User: I'm looking at a designed minibinder of 91 residues against an AHH domain-containing protein from Acinetobacter. These are the two chains.
Target: MARKQKNSKELGKNVTGQCSWSGKQAHHLIPETSENNQLLKDIDFKMNSASNGIMLPETPNAYISEHIGGHAIYTKAVERELNHIGKKYVNEGDRKRAVQDLQRNLDSALRHKKLSLYKTKCGKPTGLKDGDWDRYIKSSRRY
Starting binder: QFHPGKIDESKIEELLSKEELSDEELREILLELARDPGNKEVIKKVYDLLSEDERHRMYTVDMEIDMEYPELDDFADKVMNVFMDYEDANA

Predicted complex (target, then binder):
Amino acid sequence: MARKQKNSKELGKNVTGQCSWSGKQAHHLIPETSENNQLLKDIDFKMNSASNGIMLPETPNAYISEHIGGHAIYTKAVERELNHIGKKYVNEGDRKRAVQDLQRNLDSALRHKKLSLYKTKCGKPTGLKDGDWDRYIKSSRRY
Amino acid sequence: QFHPGKIDESKIEELLSKEELSDEELREILLELARDPGNKEVIKKVYDLLSEDERHRMYTVDMEIDMEYPELDDFADKVMNVFMDYEDANA
């Protein structure tokens, strides 16, 4: 918990250019649970880079730690796409571009509330179903 | 070994006769449709027979196929594009 809070503050500093902010919290687009993914190691991915961060409202609806299962749809879908990128592309430049494209598409979905990060929020379903993030990610590859 | 060809509709009908489908059964359906991704009529028919939950789960199944079978990536992707286009047309 303390390590994750420290990384969130570093991410927020990089995204905002400020040492503090109010009403928002920093979220990793490529989640920290993927930090040991071989693709990310191979491209020397910077987890706390500004390009991997998005500032989301600190409302009760944005709370994510009700249980890990509520966030797993998102994190598992991202991990599947990282593995797919690693198999599809050999060239480091192509791999980096594919990861950057993924980050932009995840940012867009979250910023415009196209999909929920959580299966449940405040004890209520959000409507997020298995496969919804996989569908969005696959659809965004078409463009 | 996967080979493009004619979709075995009897195999798909047998799988779809079950009340609920497992992820493995959804995988079998997708691999069968991937034999002829240009057969939009059959693909849409199968889509309509899947439950809402099964339709959503199919996107995860497809992503797992993409990772496991690179030679099928294009074929399975075309089937899922038919699903997505059909969904968007009916939204």
How does the starting design sit on the target?

Expert: It uses two neighbouring helices. On the first, binder His56 and Tyr59 face the target's loop at Lys129-Gly131 and the start of the helix after it, while Thr60, Met63 and Met67 lean towards a second target helix around Arg80, Asn83 and His84. Binder Asp62 and Asp66 pair with target Lys138. On the second helix, Met84 rests on Arg135, Lys138 and Ser139, ringed by acidic residues: Asp77, Asp85, Glu87 and Asp88. So an acidic binder meets a largely basic surface, although target Asp132 and Asp134 interrupt it. All of this, structures and outcomes alike, is a prediction model's opinion and not a laboratory measurement.

User: Start with p.His56Asn. What does the histidine do, and what happens when it changes?

Expert: In the parent, His56 lies against target Lys129 and hydrogen-bonds to Asp132. The predicted effect of the mutation is positive, and large. Asn56 keeps both contacts, and its side chain adds a hydrogen bond to the backbone of Gly131. A compact, neutral polar group probably suits this loop better than an aromatic ring. Asn56 is carried forward into the new parent.

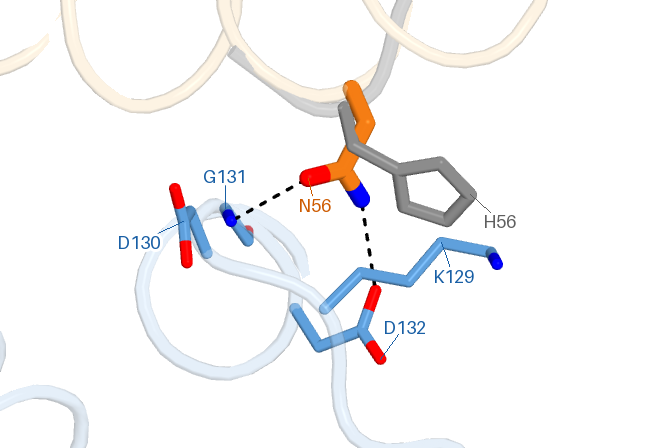
Close-up of p.His56Asn, with the old side chain in gray, the new one in orange and target Lys129, Asp130, Gly131 and Asp132 in blue. In every panel, a dashed line is a polar contact in that particular model; the text follows the consensus of the predictions, so the two can differ.

User: Next is p.Tyr59Asp. Tyr59 is close to a target arginine, so what does an acid do there?

Expert: Tyr59 packs against target Asp134 and Arg135 and hydrogen-bonds to Arg135. The variant is predicted to bind far more weakly. The model finds no reliable position for Asp59. An acid might have paired with Arg135, but it gives up the aromatic surface and also sits near the acidic Asp134, which likely outweighs any gain. The parent keeps Tyr59.

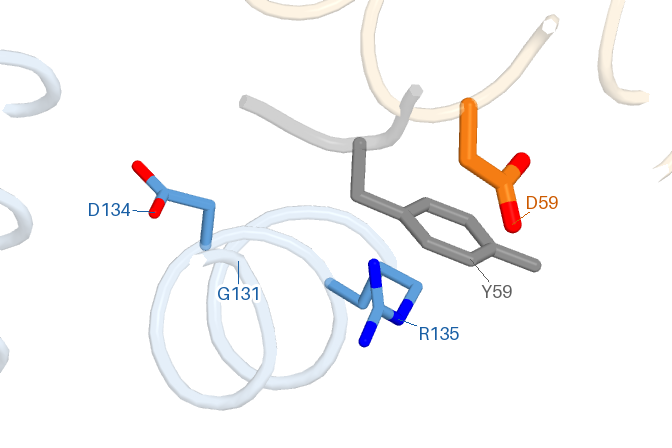
Close-up of p.Tyr59Asp beside target Gly131, Asp134 and Arg135.

User: What about p.Tyr59Phe, which keeps the ring and removes only the hydroxyl?

Expert: This mutation is predicted to be strongly damaging. Phe59 still packs on target Asp134 and Arg135, and reaches Lys138 too, but the hydrogen bond to Arg135 is gone. Asn56 also loses its contacts with Lys129 and the Gly131 backbone. The likely reason is that a purely nonpolar ring is a poorer match for such charged surroundings. Tyr59 stays.

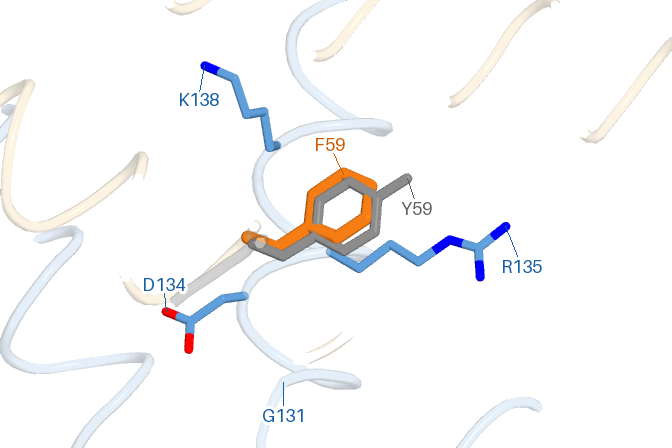
Close-up of p.Tyr59Phe with target Gly131, Asp134, Arg135 and Lys138.

User: Back to position 56, with p.Asn56Glu. Asn56 touches Lys129 and Gly131 and hydrogen-bonds to Asp132 and the Gly131 backbone. Does a longer, charged side chain work?

Expert: The modelled interface deteriorates sharply, and Glu56 has no dependable placement. Lys129 could in principle attract an acid, but Asp132 would repel one, and that repulsion is a plausible cause. The parent is unchanged.

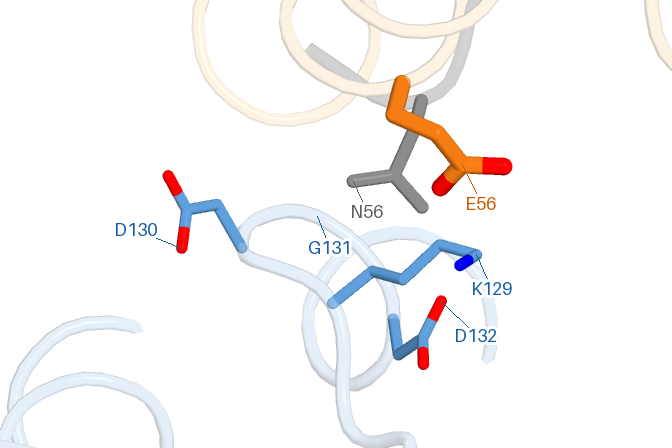
Close-up of p.Asn56Glu with target Lys129, Asp130, Gly131 and Asp132.

User: Now a nonpolar swap, p.Met67Leu.

Expert: Met67 packs on target Arg80 and Asn83, and its backbone hydrogen-bonds to Lys87. With leucine, the variant is predicted to bind more tightly, a clear gain though a smaller one than p.His56Asn gave. Leu67 keeps those contacts and adds His84. There are costs nearby: Met63 loses Glu81 and Arg141, and Asp66 loses its salt bridge with Arg141. Leucine's more compact shape may simply fit this patch better. Leu67 joins Asn56 in the parent.

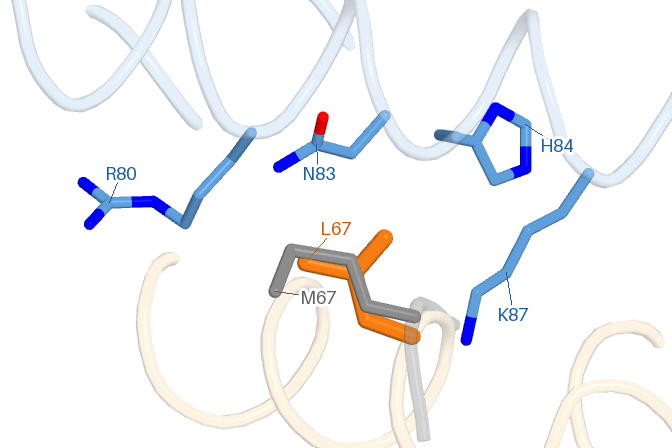
Close-up of p.Met67Leu with target Arg80, Asn83, His84 and Lys87.

User: p.Thr60Ser removes a single methyl group. Thr60 hydrogen-bonds to target Asp134. Does so small a change matter?

Expert: It is predicted to matter a great deal: the effect is strongly negative. The contacts don't explain why, since Ser60 keeps the hydrogen bond to Asp134 and binder Glu64 even gains a salt bridge with Arg80. The lost methyl is the only chemical difference, so its small nonpolar surface may count here, but that is a guess. Thr60 stays.

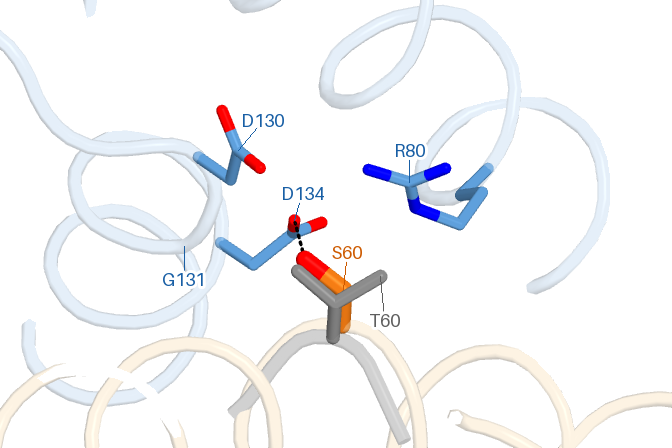
Close-up of p.Thr60Ser with target Arg80, Asp130, Gly131 and Asp134.

User: On the other helix, consider p.Met84Leu. Met84 covers target Arg135, Lys138, Ser139 and Arg142.

Expert: That one is predicted to be heavily damaging. Leu84 still packs on Arg135, Lys138 and Ser139 but no longer on Arg142. Further off, Asn56 loses contacts with the target loop and Asp88 loses its salt bridge with Arg135. Leucine's shorter side chain probably covers less of this surface. Met84 is retained.

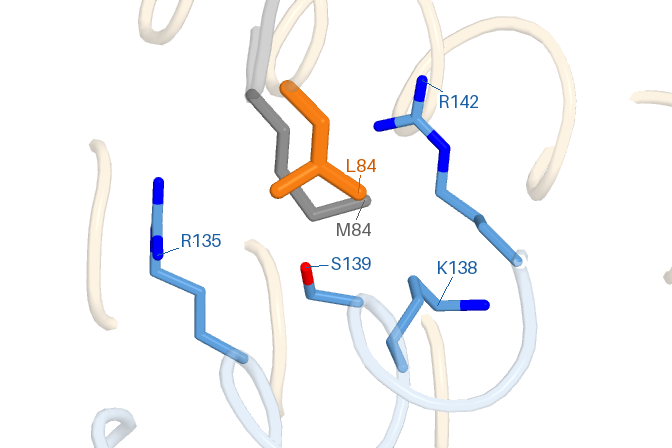
Close-up of p.Met84Leu with target Arg135, Lys138, Ser139 and Arg142.

User: Then a pair, p.Tyr59Phe/p.Asp66Asn. In the parent, Tyr59 packs on Asp134 and Arg135, and Asp66 forms a salt bridge with Lys138.

Expert: Together they are predicted to weaken binding severely. Phe59 now packs only on Arg135, and Asn66 makes just marginal contact with His84 and Arg141, with the salt bridge to Lys138 gone. Losing a negative charge opposite a lysine is a likely contributor, but the pair can't say how much each mutation costs. Phenylalanine at 59 did badly on its own as well. Neither change is kept.

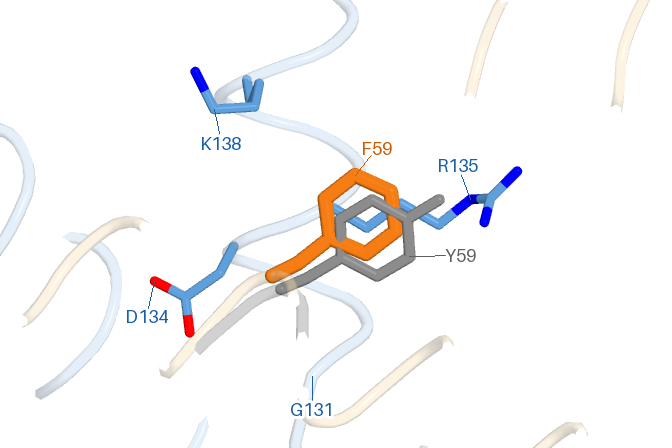
Close-up of p.Tyr59Phe from the double variant, with target Gly131, Asp134, Arg135 and Lys138.

User: Another pair: p.Asn56His/p.Asp62Glu. The first restores the original histidine, and the second lengthens an acid that pairs with Lys138.

Expert: The modelled interface again deteriorates by a wide margin. His56 keeps Lys129 and the hydrogen bond to Asp132 but loses those to the backbones of Asp130 and Gly131. Glu62 hardly meets Lys138, and Asp66 loses its salt bridge there too. The histidine result agrees with the first comparison, while the glutamate's share remains unknown: equal charge evidently doesn't guarantee an equal contact. The parent keeps Asn56 and Asp62.

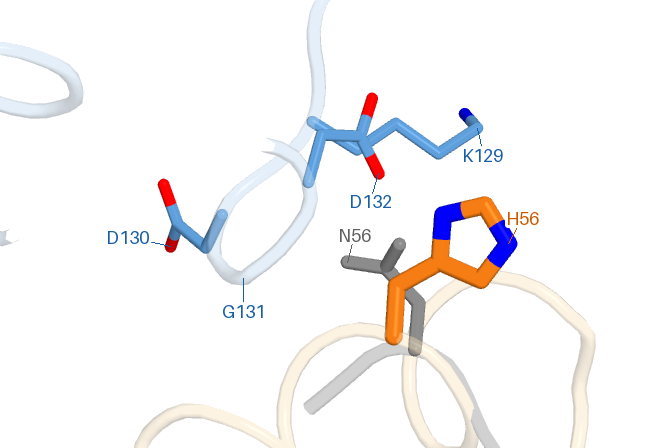
Close-up of p.Asn56His from the double variant, with target Lys129, Asp130, Gly131 and Asp132.

User: And p.Glu64Phe/p.Asp88Ser? Glu64 only grazes target Arg80, whereas Asp88 forms a salt bridge with Arg135.

Expert: The pair is predicted to be very damaging, and neither new side chain is placed with confidence. Both mutations remove a negative charge facing an arginine, which is the likeliest common thread. Asp88 had the more definite contact, but nothing here separates the two effects. Both acids stay in the parent.

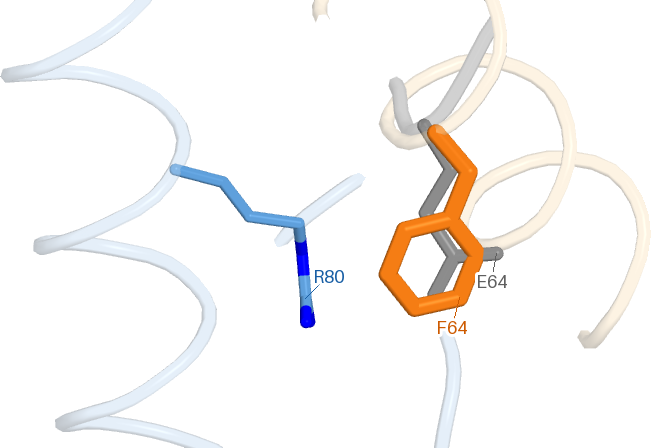
Close-up of p.Glu64Phe, laid onto the parent's pose, with target Arg80.

User: Position 56 once more, with p.Asn56Asp. It is almost the same size as asparagine, but charged.

Expert: The variant is predicted to bind far more weakly. Asn56 had been hydrogen-bonding to Asp132 and to the backbones of Asp130 and Gly131, and the model has no trustworthy pose for Asp56. With size nearly constant, charge is the obvious suspect: as with glutamate, an acid here would be near Asp132. Asn56 remains.

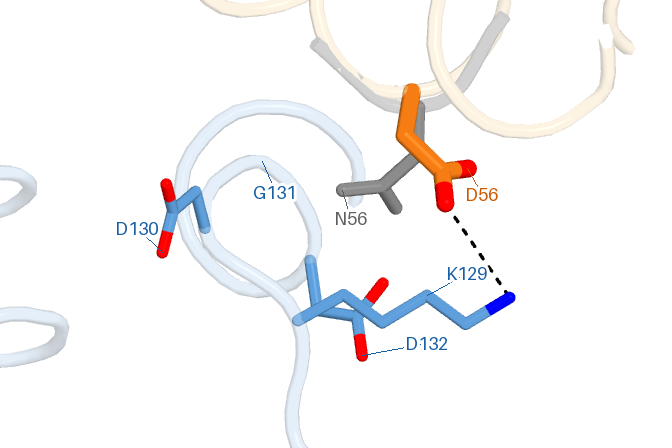
Close-up of p.Asn56Asp with target Lys129, Asp130, Gly131 and Asp132.

User: What does p.Asp66Met do, given that Asp66 pairs with Lys138?

Expert: The predicted effect is strongly negative. Met66 has no confidently modelled position, and the salt bridge is lost. A nonpolar side chain can't replace the charge that Lys138 was paired with, which probably accounts for much of the loss. Asp66 stays.

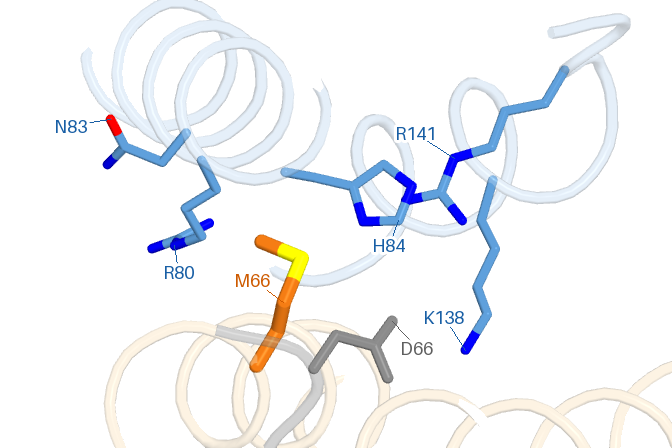
Close-up of p.Asp66Met with target Arg80, Asn83, His84, Lys138 and Arg141.

User: Take p.Asn56Ser/p.Asp73Glu. Asn56 has the loop contacts we've discussed, and Asp73 hydrogen-bonds to target His84.

Expert: This double variant is predicted to be advantageous, by a clear margin. Ser56 still packs on Lys129 and hydrogen-bonds to Asp132, and its side chain also bonds to the backbones of Gly131 and Asp132. Glu73 keeps the hydrogen bond to His84 and now packs against it, perhaps thanks to its extra length. Met84 does lose Arg135. The credit can't be divided between the two mutations, but both enter the parent.

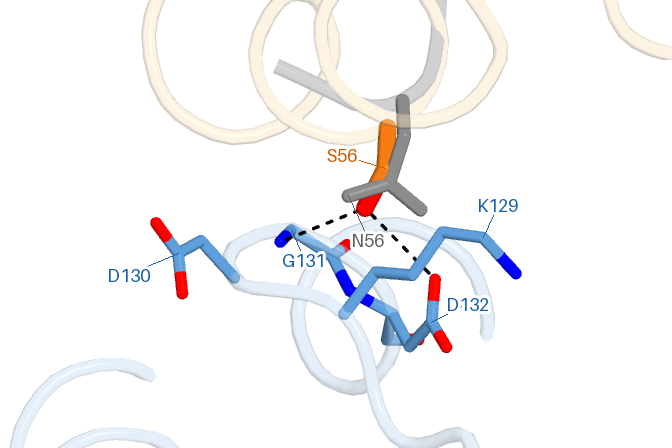
Close-up of p.Asn56Ser from the double variant, with target Lys129, Asp130, Gly131 and Asp132.

User: Now p.Lys44Tyr/p.Leu67Met. Lys44 has no steady contact with the target, and Leu67 packs on Arg80, Asn83 and His84.

Expert: The pair is predicted to bind more weakly, a plain loss but not a drastic one. Tyr44 makes no steady contact either. Met67 gives up Arg80, picks up Lys87, and keeps its backbone hydrogen bond, while Met63 loses His84. This fits the earlier preference for leucine at 67, though Tyr44 could also contribute. The parent keeps Lys44 and Leu67.

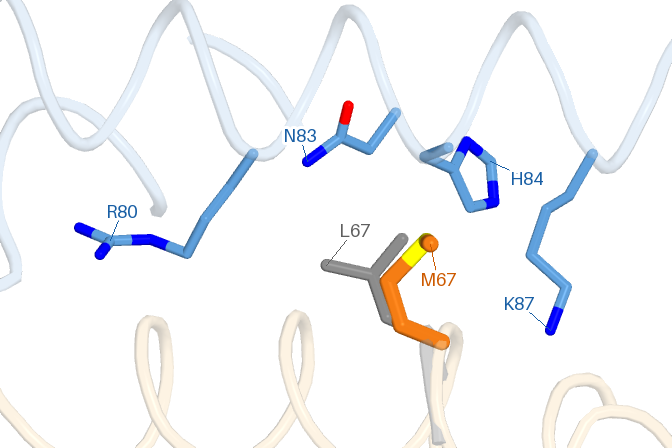
Close-up of p.Leu67Met from the double variant, with target Arg80, Asn83, His84 and Lys87.

User: Next, p.Ser56Thr/p.Met84Arg. Ser56 is bonded to the loop, and Met84 packs on Lys138, Ser139 and Arg142.

Expert: The modelled interface worsens greatly. Thr56 still packs on Lys129 but loses all of serine's hydrogen bonds. Arg84 packs on Arg135 and Ser139, and Asp85 loses its salt bridge with Arg142. Adding a positive charge among the target's own basic residues is a likely problem, but threonine's part can't be separated from it. Ser56 and Met84 stay.

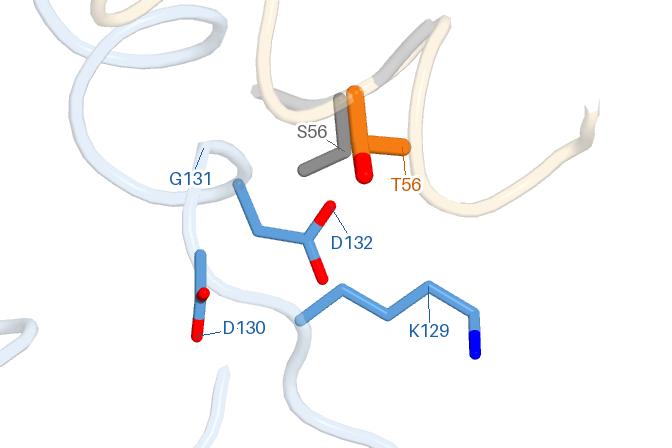
Close-up of p.Ser56Thr from the double variant, with target Lys129, Asp130, Gly131 and Asp132.

User: And p.Asp77Asn, at the acid that forms a salt bridge with Lys138?

Expert: It is predicted to be tolerated, with essentially no change. Asn77 replaces the salt bridge with a hydrogen bond to Lys138, so a neutral polar contact seems to suffice here. Since it offers no gain, the parent keeps Asp77.

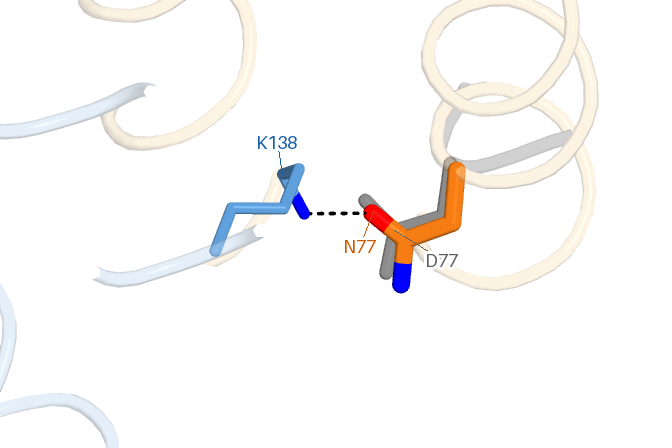
Close-up of p.Asp77Asn with target Lys138.

User: So which design comes out ahead?

Expert: The parent from the serine and glutamate pair. Relative to the start it carries p.His56Ser/p.Met67Leu/p.Asp73Glu, and it is predicted to bind much more tightly than the starting design.
Final binder: QFHPGKIDESKIEELLSKEELSDEELREILLELARDPGNKEVIKKVYDLLSEDERSRMYTVDMEIDLEYPELEDFADKVMNVFMDYEDANA

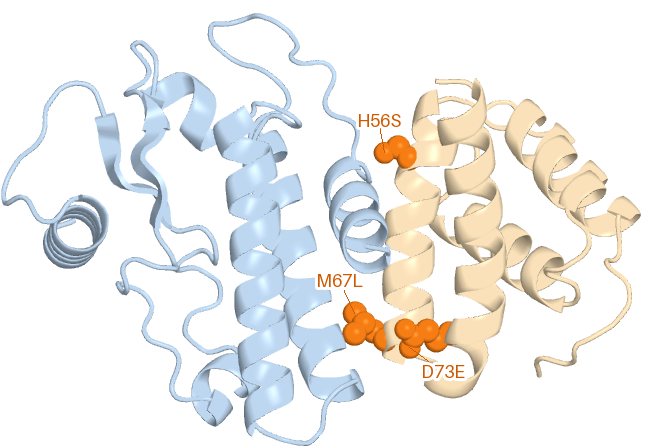
The whole final complex, with the target in pale blue, the binder in pale orange and the side chains that differ from the start as orange spheres.

User: What does this target want from a binder?

Expert: The predictions favor an acidic binder with a few well-placed polar and nonpolar side chains. At 56, facing the 129-132 loop, they favor something small, neutral and polar. Asparagine beats histidine, and serine did better still, though only alongside Glu73. Both acids fare badly there, and threonine did poorly in a pair.

Position 59 calls for tyrosine, ring and hydroxyl together, and 60 for threonine, even over serine. At 67, against Arg80, Asn83 and His84, leucine is favored over methionine. At 84, methionine is favored over leucine, and arginine fared badly in company with Thr56.

Around the target's basic residues, negative charge matters, but not equally everywhere. Asp66 looks important: methionine alone does badly, and so did asparagine in a pair. Asp77 can become asparagine at no predicted cost. Asp62 and Asp88 look worth keeping, though they were changed only in pairs, and Asp85 and Glu87 make salt bridges that no variant tests directly.

What to avoid, then, is an acid beside Asp132, probably also positive charge near Arg135 and Arg142, and the assumption that a similar side chain is an equivalent one.